# A nanobody at the edge of GrpE

The target is the molecular chaperone GrpE from Gammaproteobacteria, possibly a single domain of it.

Target sequence: MQPQTKQEIKVPKMYLTILNHLYEIERKVGDLDEFKKITRNIEKIKNAFLLEDGNEISYEDPMGQKFDETRLDLEAHIVGTNTENLEVIDVVKPIIRVKNQLLGRSYVVQRGIVSVESK

Starting nanobody: QVQLQESGGGLVQAGGSLRLSCAASGGTSSLNMMAWFRQAPGKAREFAAGIKTFGGKTDYEDSVKGRFTISRDNAKNTMYLQMNSLKPEDTAVYYCAAEALVVDIRTGLPYDDLYWGKGTQVTVSS

In silico complex, binder last:
């Protein structure tokens, strides 16, 4: 039984679909100078998503980040047998977060799907 | 709050046709899917047909495939179910449902939430 005043953030799954495909385009473009104009347009599109309640939604690339059990925003496959000093070496899906600027809060709506390996 | 209003139910002879409508209001831009469920007397509520709000992909329960057609008017936020070649076993209360992905602020976790209409009776006489 939920109170009528309970705050919930509604997230259009269409936004998740678009953000995931935009991430894939960004990965294919990479950091090459010849594609900097395309990368800039990707960033503008990525930053244009707002939810009905004014919260922001966007993807984040976890490539190269450290992984341990405190990373509730990632779902990881470990490569190899060493489980110490794990870092992200491959990203299948980015992290998608909703952020409320006024309250300084954020919520994970899609965990990043990654491979990690000991460095 | 999403609100759903069904209409178009009634009594029809076997072999006949009926068109159900479901109008959605209240925060509808966040809806991901709309669907029709049905509940025959003494039975559980069961999925009949569904449509995604983005891309319009449809899905049908096997017993209605080829006889029922689901569609949606995005501008009116209204979903329709065209039911042809109706059979007595199609007799049920038909419920409109809508799905949204929701983040529960208290837990910080996303989940799929369903919203339901009050239902409309369809009765197919032999």
């Amino acid at each position: 039984m939920q109170p009528q005043t309970k705050q919930e953030i509604k997230v259009p799954k269409m936004y998740l679909t678009i953000l995931n495909h935009l991430y894939e385009i960004e990965r294919k473009v990479g950091d090459l100078d010849e594609f900097k104009k395309i990368t800039r347009n990707i960033e503008k599109i990525k930053n244009a998503f707002l939810l009905e309640d004014g919260n922001e939604i966007s993807y984040e690339d976890p490539m190269g980040q450290k992984f341990d059990e405190t990373r509730l925003d990632l779902e990881a496959h470990i490569v190899g047998t060493n489980t110490e000093n794990l870092e992200v070496i491959d990203v299948v899906k980015p992290i998608i977060r909703v952020k409320n600027q006024l309250l300084g809060r954020s919520y994970v709506v899609q965990r990043g799907i990654v491979s990690v390996e000991s460095k | 709050q999403v609100q759903l209003q069904e209409s178009g139910g009634g009594l029809v002879q076997a072999g006949g046709s009926l068109r159900l409508s479901c109008a959605a209001s209240g925060g509808t831009s966040s809806l991901n899917m709309m669907a029709w469920f049905r509940q025959a007397p003494g039975k559980a509520r069961e999925f009949a047909a569904g449509i995604k709000t983005f891309g319009g992909k449809t899905d049908y329960e096997d017993s209605v495939k080829g006889r029922f057609t689901i569609s949606r008017d995005n501008a009116k936020n209204t979903m329709y179910l065209q039911m042809n070649s109706l059979k007595p076993e199609d007799t049920a209360v038909y419920y409109c449902a809508a799905e949204a992905l929701v983040v529960d602020i208290r837990t910080g976790l996303p989940y799929d939430d369903l919203y339901w209409g009050k239902g409309t009776q369809v009765t197919v006489s032999s």

Residues are numbered sequentially along each chain, not by an antibody scheme. All structures and outcomes here are computed, not measured.

The nanobody's CDR3 lies along a target strand, with Leu101 and Val103 forming backbone hydrogen bonds to the target's Val11 and Ile9. Its Glu99 and Asp112 make salt bridges to the target's Lys13. From CDR1, Ser29 hydrogen-bonds to the target's Glu52, while Phe54 of CDR2 rests on the target's Met14. Every mutation below is in the nanobody.

## Trial 1: Val103→Ile

Besides its backbone bond, Val103 leans on the target's Tyr107. With isoleucine, the design ranks higher and becomes the best design so far. Ile103 keeps the bond and touches the target's Ile9, Val11, Val98, Tyr107 and Val109. The extra carbon probably fills this hydrophobic patch more completely, while retaining the β-branching that suits a strand.

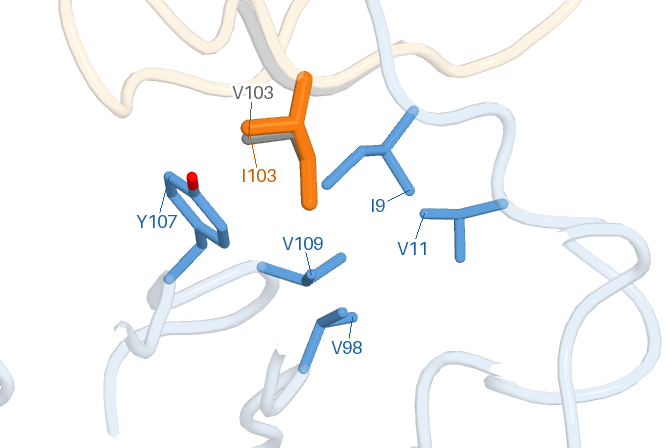
Val103→Ile beside the target's Ile9, Val11, Val98, Tyr107 and Val109, with the old side chain gray, the new one orange and target residues blue. Each close-up shows one of several predicted models, with close polar atoms joined by dashes; the description keeps to bonds found in a majority of the models.

## Trial 2: Ser30→Ala + Asn32→Asp

In CDR1, Ser30 touches the target's Lys10, while Asn32 lies against the target's Lys13 and hydrogen-bonds to its backbone. The modelled interface improves, and both mutations are kept. Ala30 also reaches the target's Pro12, and Asp32 preserves the asparagine's contacts, although the nanobody's Glu99 loses its salt bridge. A methyl group may suit proline, and a negative charge the nearby lysine, but their contributions cannot be separated.

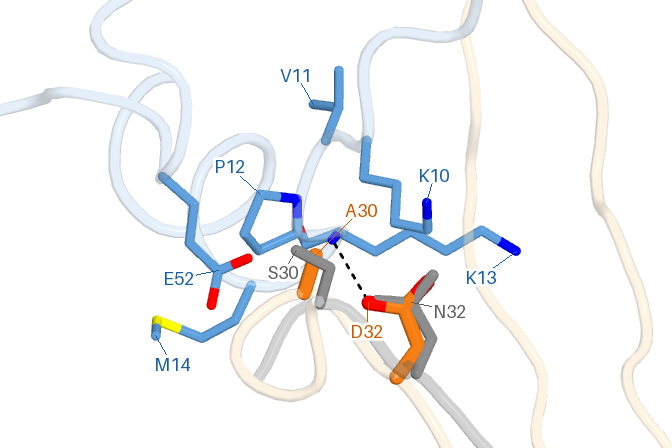
Ser30→Ala + Asn32→Asp near the target's Lys10, Pro12 and Lys13.

## Trial 3: Asp104→Gly

Asp104 only grazes the target's Gln7. The glycine variant ranks far lower and is discarded. It cannot be placed reliably on the target, which the loss of so faint a contact does not explain. Glycine may leave this part of CDR3 too flexible.

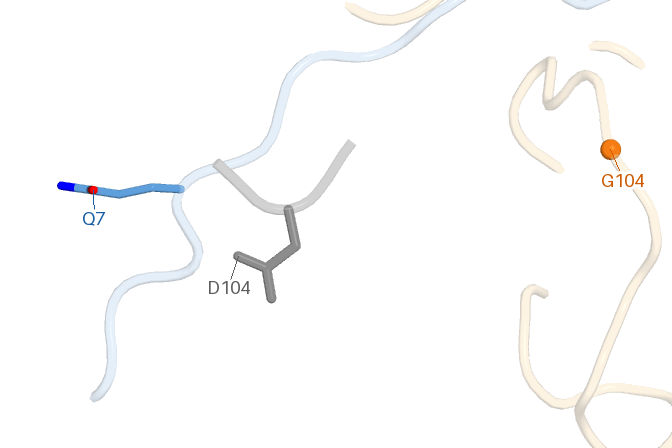
Asp104→Gly near the target's Gln7, with the variant laid onto the earlier pose.

## Trial 4: Tyr111→Leu

Tyr111 hydrogen-bonds to the target's Glu8. Leucine is expected to reduce affinity, so tyrosine stays. Leu111 has no lasting contact with the target and no hydroxyl to offer, and in this design the lost bond may account for the decline.

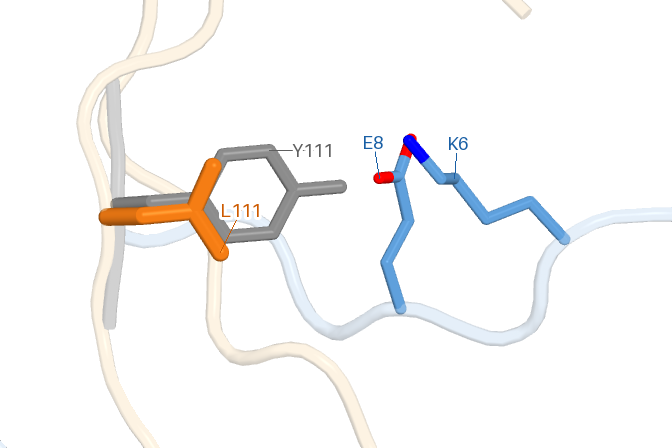
Tyr111→Leu near the target's Lys6 and Glu8.

## Trial 5: Phe54→Tyr

Phe54 rests on the target's Met14. The ranking is essentially unchanged, and phenylalanine is retained. Tyr54 makes the same contact, so the added hydroxyl appears to bring neither benefit nor cost.

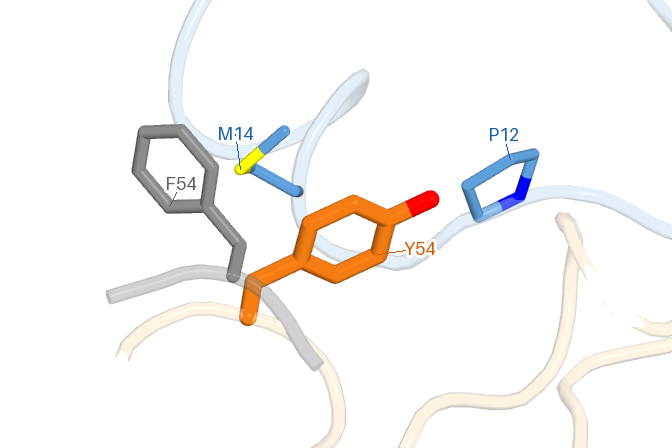
Phe54→Tyr beside the target's Pro12 and Met14.

## Trial 6: Asp104→Thr + Tyr111→Gly

Asp104 brushes the target's Gln7, and Tyr111 bonds to the target's Glu8. The pair is predicted to destabilize the complex greatly and is dropped. No dependable binding geometry emerges. Both positions have proved sensitive on their own, so either mutation, or both, could be responsible.

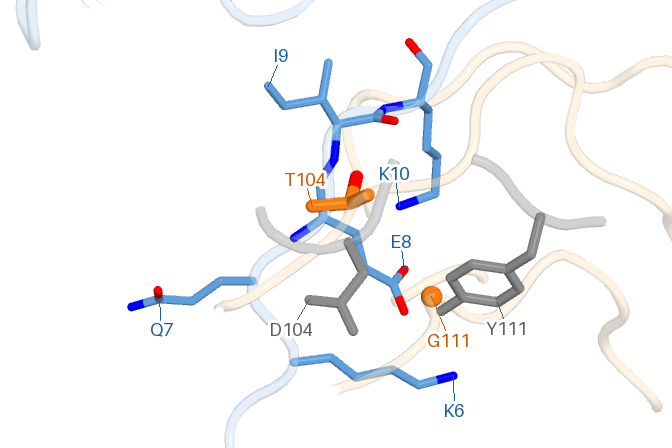
Asp104→Thr + Tyr111→Gly along target residues Lys6 to Lys10, with the variant laid onto the earlier pose.

## Trial 7: Phe54→Val + Asp112→Ser

Phe54 covers the target's Met14, and Asp112 pairs with the target's Lys13. This variant ranks much worse and is set aside. Val54 still meets the methionine, but Ser112 scarcely reaches the lysine, which regains its salt bridge to the nanobody's Glu99. That substitute evidently does not rescue the design. Losing the aspartate's charge is a plausible cause, though the smaller side chain at 54 may contribute.

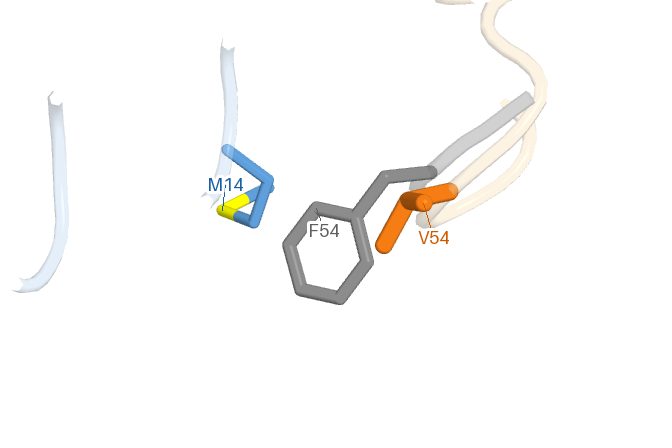
Phe54→Val, part of this pair of mutations, beside the target's Met14.

## Trial 8: Tyr115→Lys

Tyr115 makes only glancing contact with the target's Glu8 and Lys10. Lysine leaves the modelled interface about as good as before and is not adopted. Lys115 finds no steady partner, which suggests that a positive charge gains little by being merely near a glutamate.

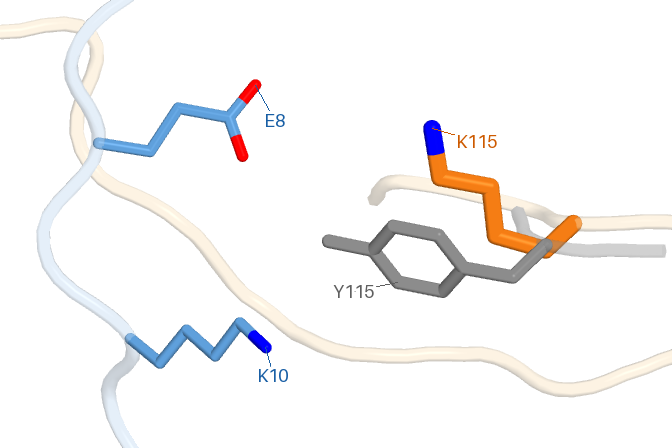
Tyr115→Lys near the target's Glu8 and Lys10.

## Trial 9: Asp104→Asn + Ile105→Leu

Asp104 skims the target's Gln7. Ile105 shares a backbone hydrogen bond with that residue and lies against it and the target's Ile9 and Tyr107. The variant ranks about level with the best design so far, which stands.

Leu105 loses the bond but keeps the packing and adds the target's Glu8, while the nanobody's Val102 loses touch with the target's Lys10. Asn104 makes no steady contact. Since asparagine is tolerated here, position 104 may depend on an aspartate-like shape more than on charge.

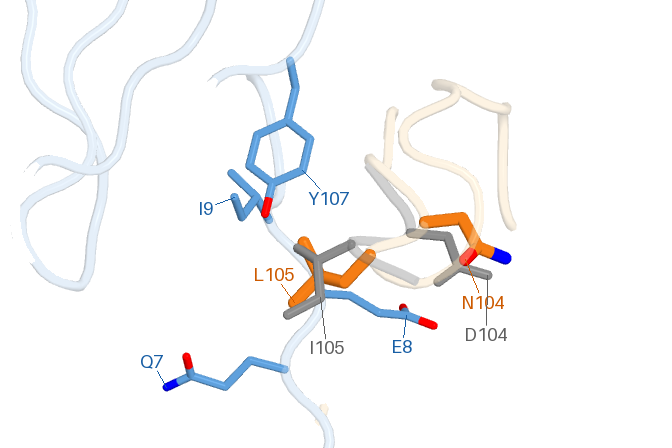
Asp104→Asn + Ile105→Leu beside the target's Gln7, Glu8, Ile9 and Tyr107.

## Trial 10: Leu101→Val

Leu101 pairs its backbone with the target's Val11 and nestles against both Val11 and Lys13. The modelled interface deteriorates sharply, and leucine remains.

The nanobody shifts along the target strand: residues 101, 103 and 105 now form backbone bonds to the target's Lys13, Val11 and Ile9, respectively. Its Ala30 loses the target's Lys10, and its Asp32 loses the target's Lys13. Valine may be too short to hold the original register.

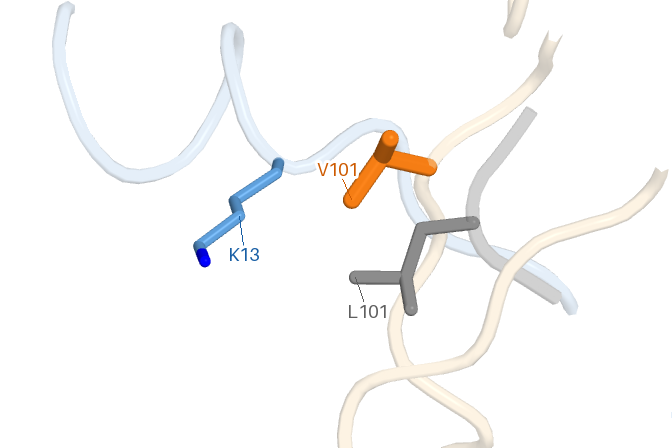
Leu101→Val beside the target's Lys13, with the old nanobody laid onto the new pose.

## Trial 11: Leu101→Arg + Pro110→Asn

Leu101 sits against the target's Val11 and Lys13, while Pro110 lightly touches the target's Val108 and Val109. A large drop in affinity is predicted, and neither mutation is kept. The variant has no well-defined placement. Arginine would bring positive charge to a hydrophobic site beside a lysine, and removing proline could loosen the loop, but the trial cannot distinguish these effects.

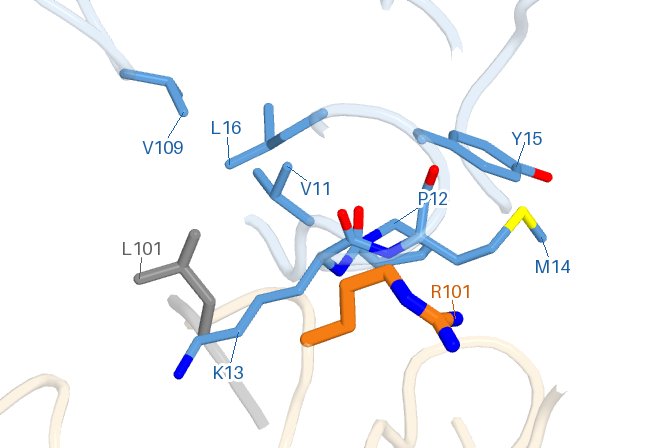
Leu101→Arg near the target's Val11, Lys13, Leu16 and Val109, with the variant laid onto the earlier pose.

## Trial 12: Gly108→Asp

The nanobody's Gly108 makes slight contact with the target's Tyr107 and Val108. Aspartate ranks lower, so glycine is retained. Asp108 presses against the tyrosine and the nanobody's Pro110 meets the target's Val109, while its Val102 leaves the target's Lys10. These contacts offer no clear explanation. A carboxylate may be costly beside this nonpolar surface, or the loop may need glycine's flexibility.

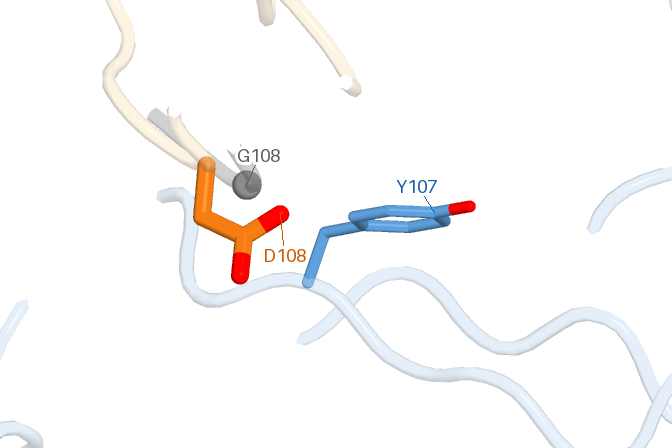
Gly108→Asp beside the target's Tyr107.

## Trial 13: Asp113→Lys

Asp113 forms a salt bridge with the target's Lys6 but also lies close to the like-charged Glu8. Reversing the charge is expected to enhance affinity, and this variant becomes the best design so far.

Lys113 lies along the target's Glu8 and forms a salt bridge with it. The nanobody's Tyr115 now hydrogen-bonds to the same glutamate, and its framework residue Val2 reaches the target's Lys10. Turning repulsion into attraction probably outweighs losing both the Lys6 bridge and the backbone bond from Ile105 to the target's Gln7.

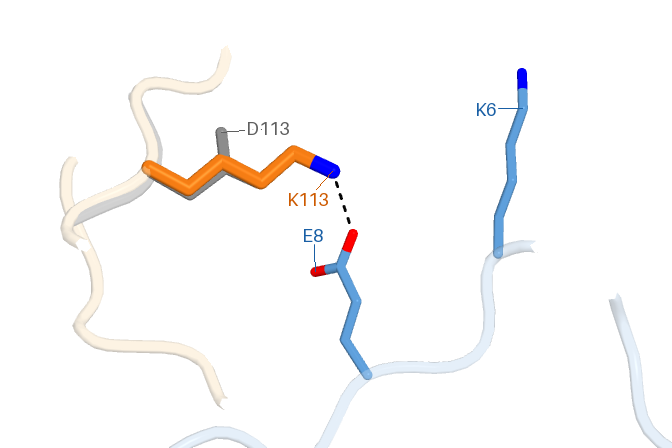
Asp113→Lys near the target's Lys6 and Glu8.

## Trial 14: Ile103→Phe

Ile103 occupies the patch formed by the target's Ile9, Val11, Val98, Tyr107 and Val109. With phenylalanine the design ranks worse, and isoleucine stays. Phe103 keeps the backbone bond but no longer touches Val98 or Tyr107. Other contacts rearrange, and the nanobody's Leu101 stops packing against the target's Val11. The flat ring seems to fit less well than a branched chain, so size alone is not what this patch rewards.

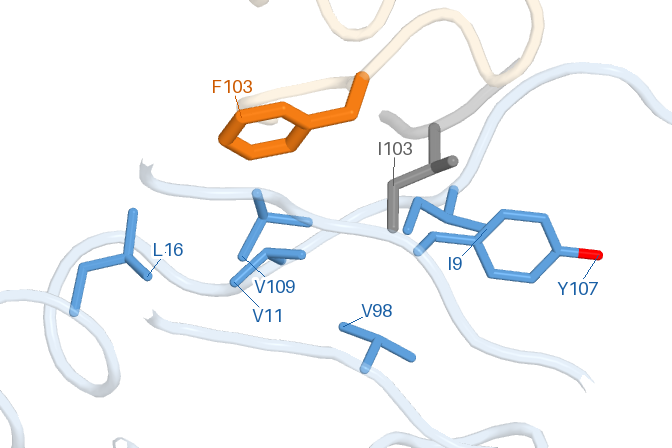
Ile103→Phe among the target's Ile9, Val11, Val98, Tyr107 and Val109.

## Trial 15: Asp32→Arg

Asp32 touches the target's Lys13 and hydrogen-bonds to its backbone. Arginine is predicted to destabilize the complex severely and is rejected. Arg32 still touches the lysine but loses the bond and brings like charges together. The nanobody's Ser29 also loses its bond to the target's Glu52. Repulsion and bulk probably unsettle CDR1 where the shorter asparagine and aspartate both fit.

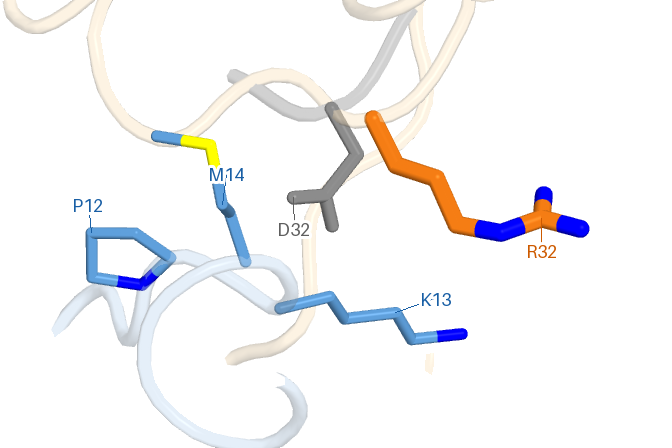
Asp32→Arg beside the target's Pro12, Lys13 and Met14.

## Trial 16: Tyr111→Met

In the best design so far, Tyr111 only brushes the target's Glu8. Methionine makes no appreciable difference to the ranking and is not carried forward. Met111 has no steady target contact, while the nanobody's Ile105 regains its backbone bond and its Pro110 meets the target's Val109. With Lys113 and Tyr115 now engaging the glutamate, there may be less to lose than in Trial 4, though methionine might also simply fit better than leucine.

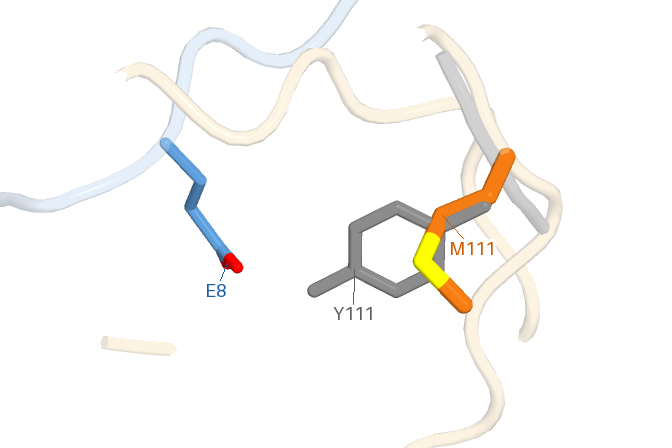
Tyr111→Met near the target's Glu8.

## Trial 17: Leu101→Phe

Leu101 contacts the target's Val11 and Lys13. Predicted affinity holds about steady, and leucine is kept. Phe101 preserves those contacts and the backbone bond, and extends to the target's Leu16. Elsewhere in the nanobody, Ile105 regains its backbone bond, but Val2 and Ser29 lose their partners. The gains and losses may cancel, and the site appears to accept a larger hydrophobic residue more readily than a smaller one.

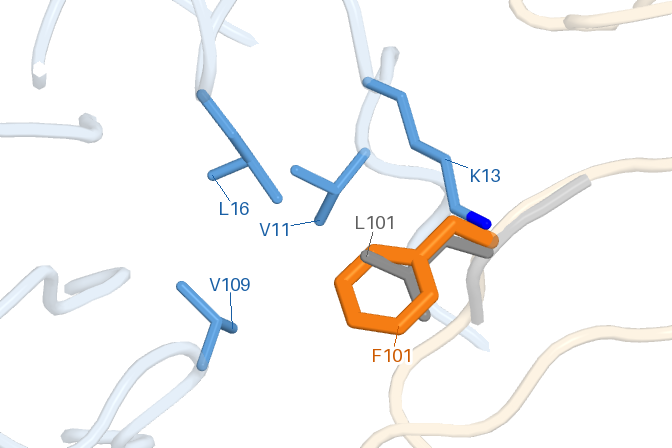
Leu101→Phe beside the target's Val11, Lys13 and Leu16.

## What the target asks of a binder

The best design overall comes from Trial 13 and carries Ser30→Ala + Asn32→Asp + Val103→Ile + Asp113→Lys. It ranks far higher than the start, and its predicted interface is moderately confident.

Final nanobody: QVQLQESGGGLVQAGGSLRLSCAASGGTSALDMMAWFRQAPGKAREFAAGIKTFGGKTDYEDSVKGRFTISRDNAKNTMYLQMNSLKPEDTAVYYCAAEALVIDIRTGLPYDKLYWGKGTQVTVSS

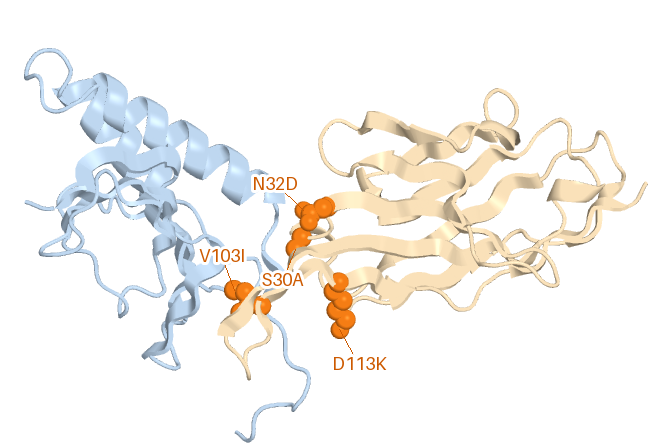
The final complex, with the target pale blue, the nanobody pale orange and the side chains that differ from the start as orange spheres.

The predictions favor a CDR3 that pairs its backbone with the target's Ile9 and Val11 and lays hydrophobic side chains alongside. In the nanobody, position 103 does best with isoleucine, ahead of valine and phenylalanine. Position 101 takes leucine or phenylalanine, and 105 appears to accept isoleucine or leucine. Either aromatic residue tried at 54 serves against the target's Met14.

Around this core, the predictions favor complementary charges: aspartates at nanobody positions 32 and 112 near the target's Lys13, and lysine at 113 facing the target's Glu8. Alanine at 30 fits beside the target's Pro12, although it and Asp32 were introduced only together.

They disfavor arginine at nanobody position 32, valine at 101 and leucine at 111, at least while Tyr111 bonds to the target's Glu8. They also argue against glycine at nanobody position 104 and aspartate at 108, where the original residues hardly meet the target but may help shape the loop that does.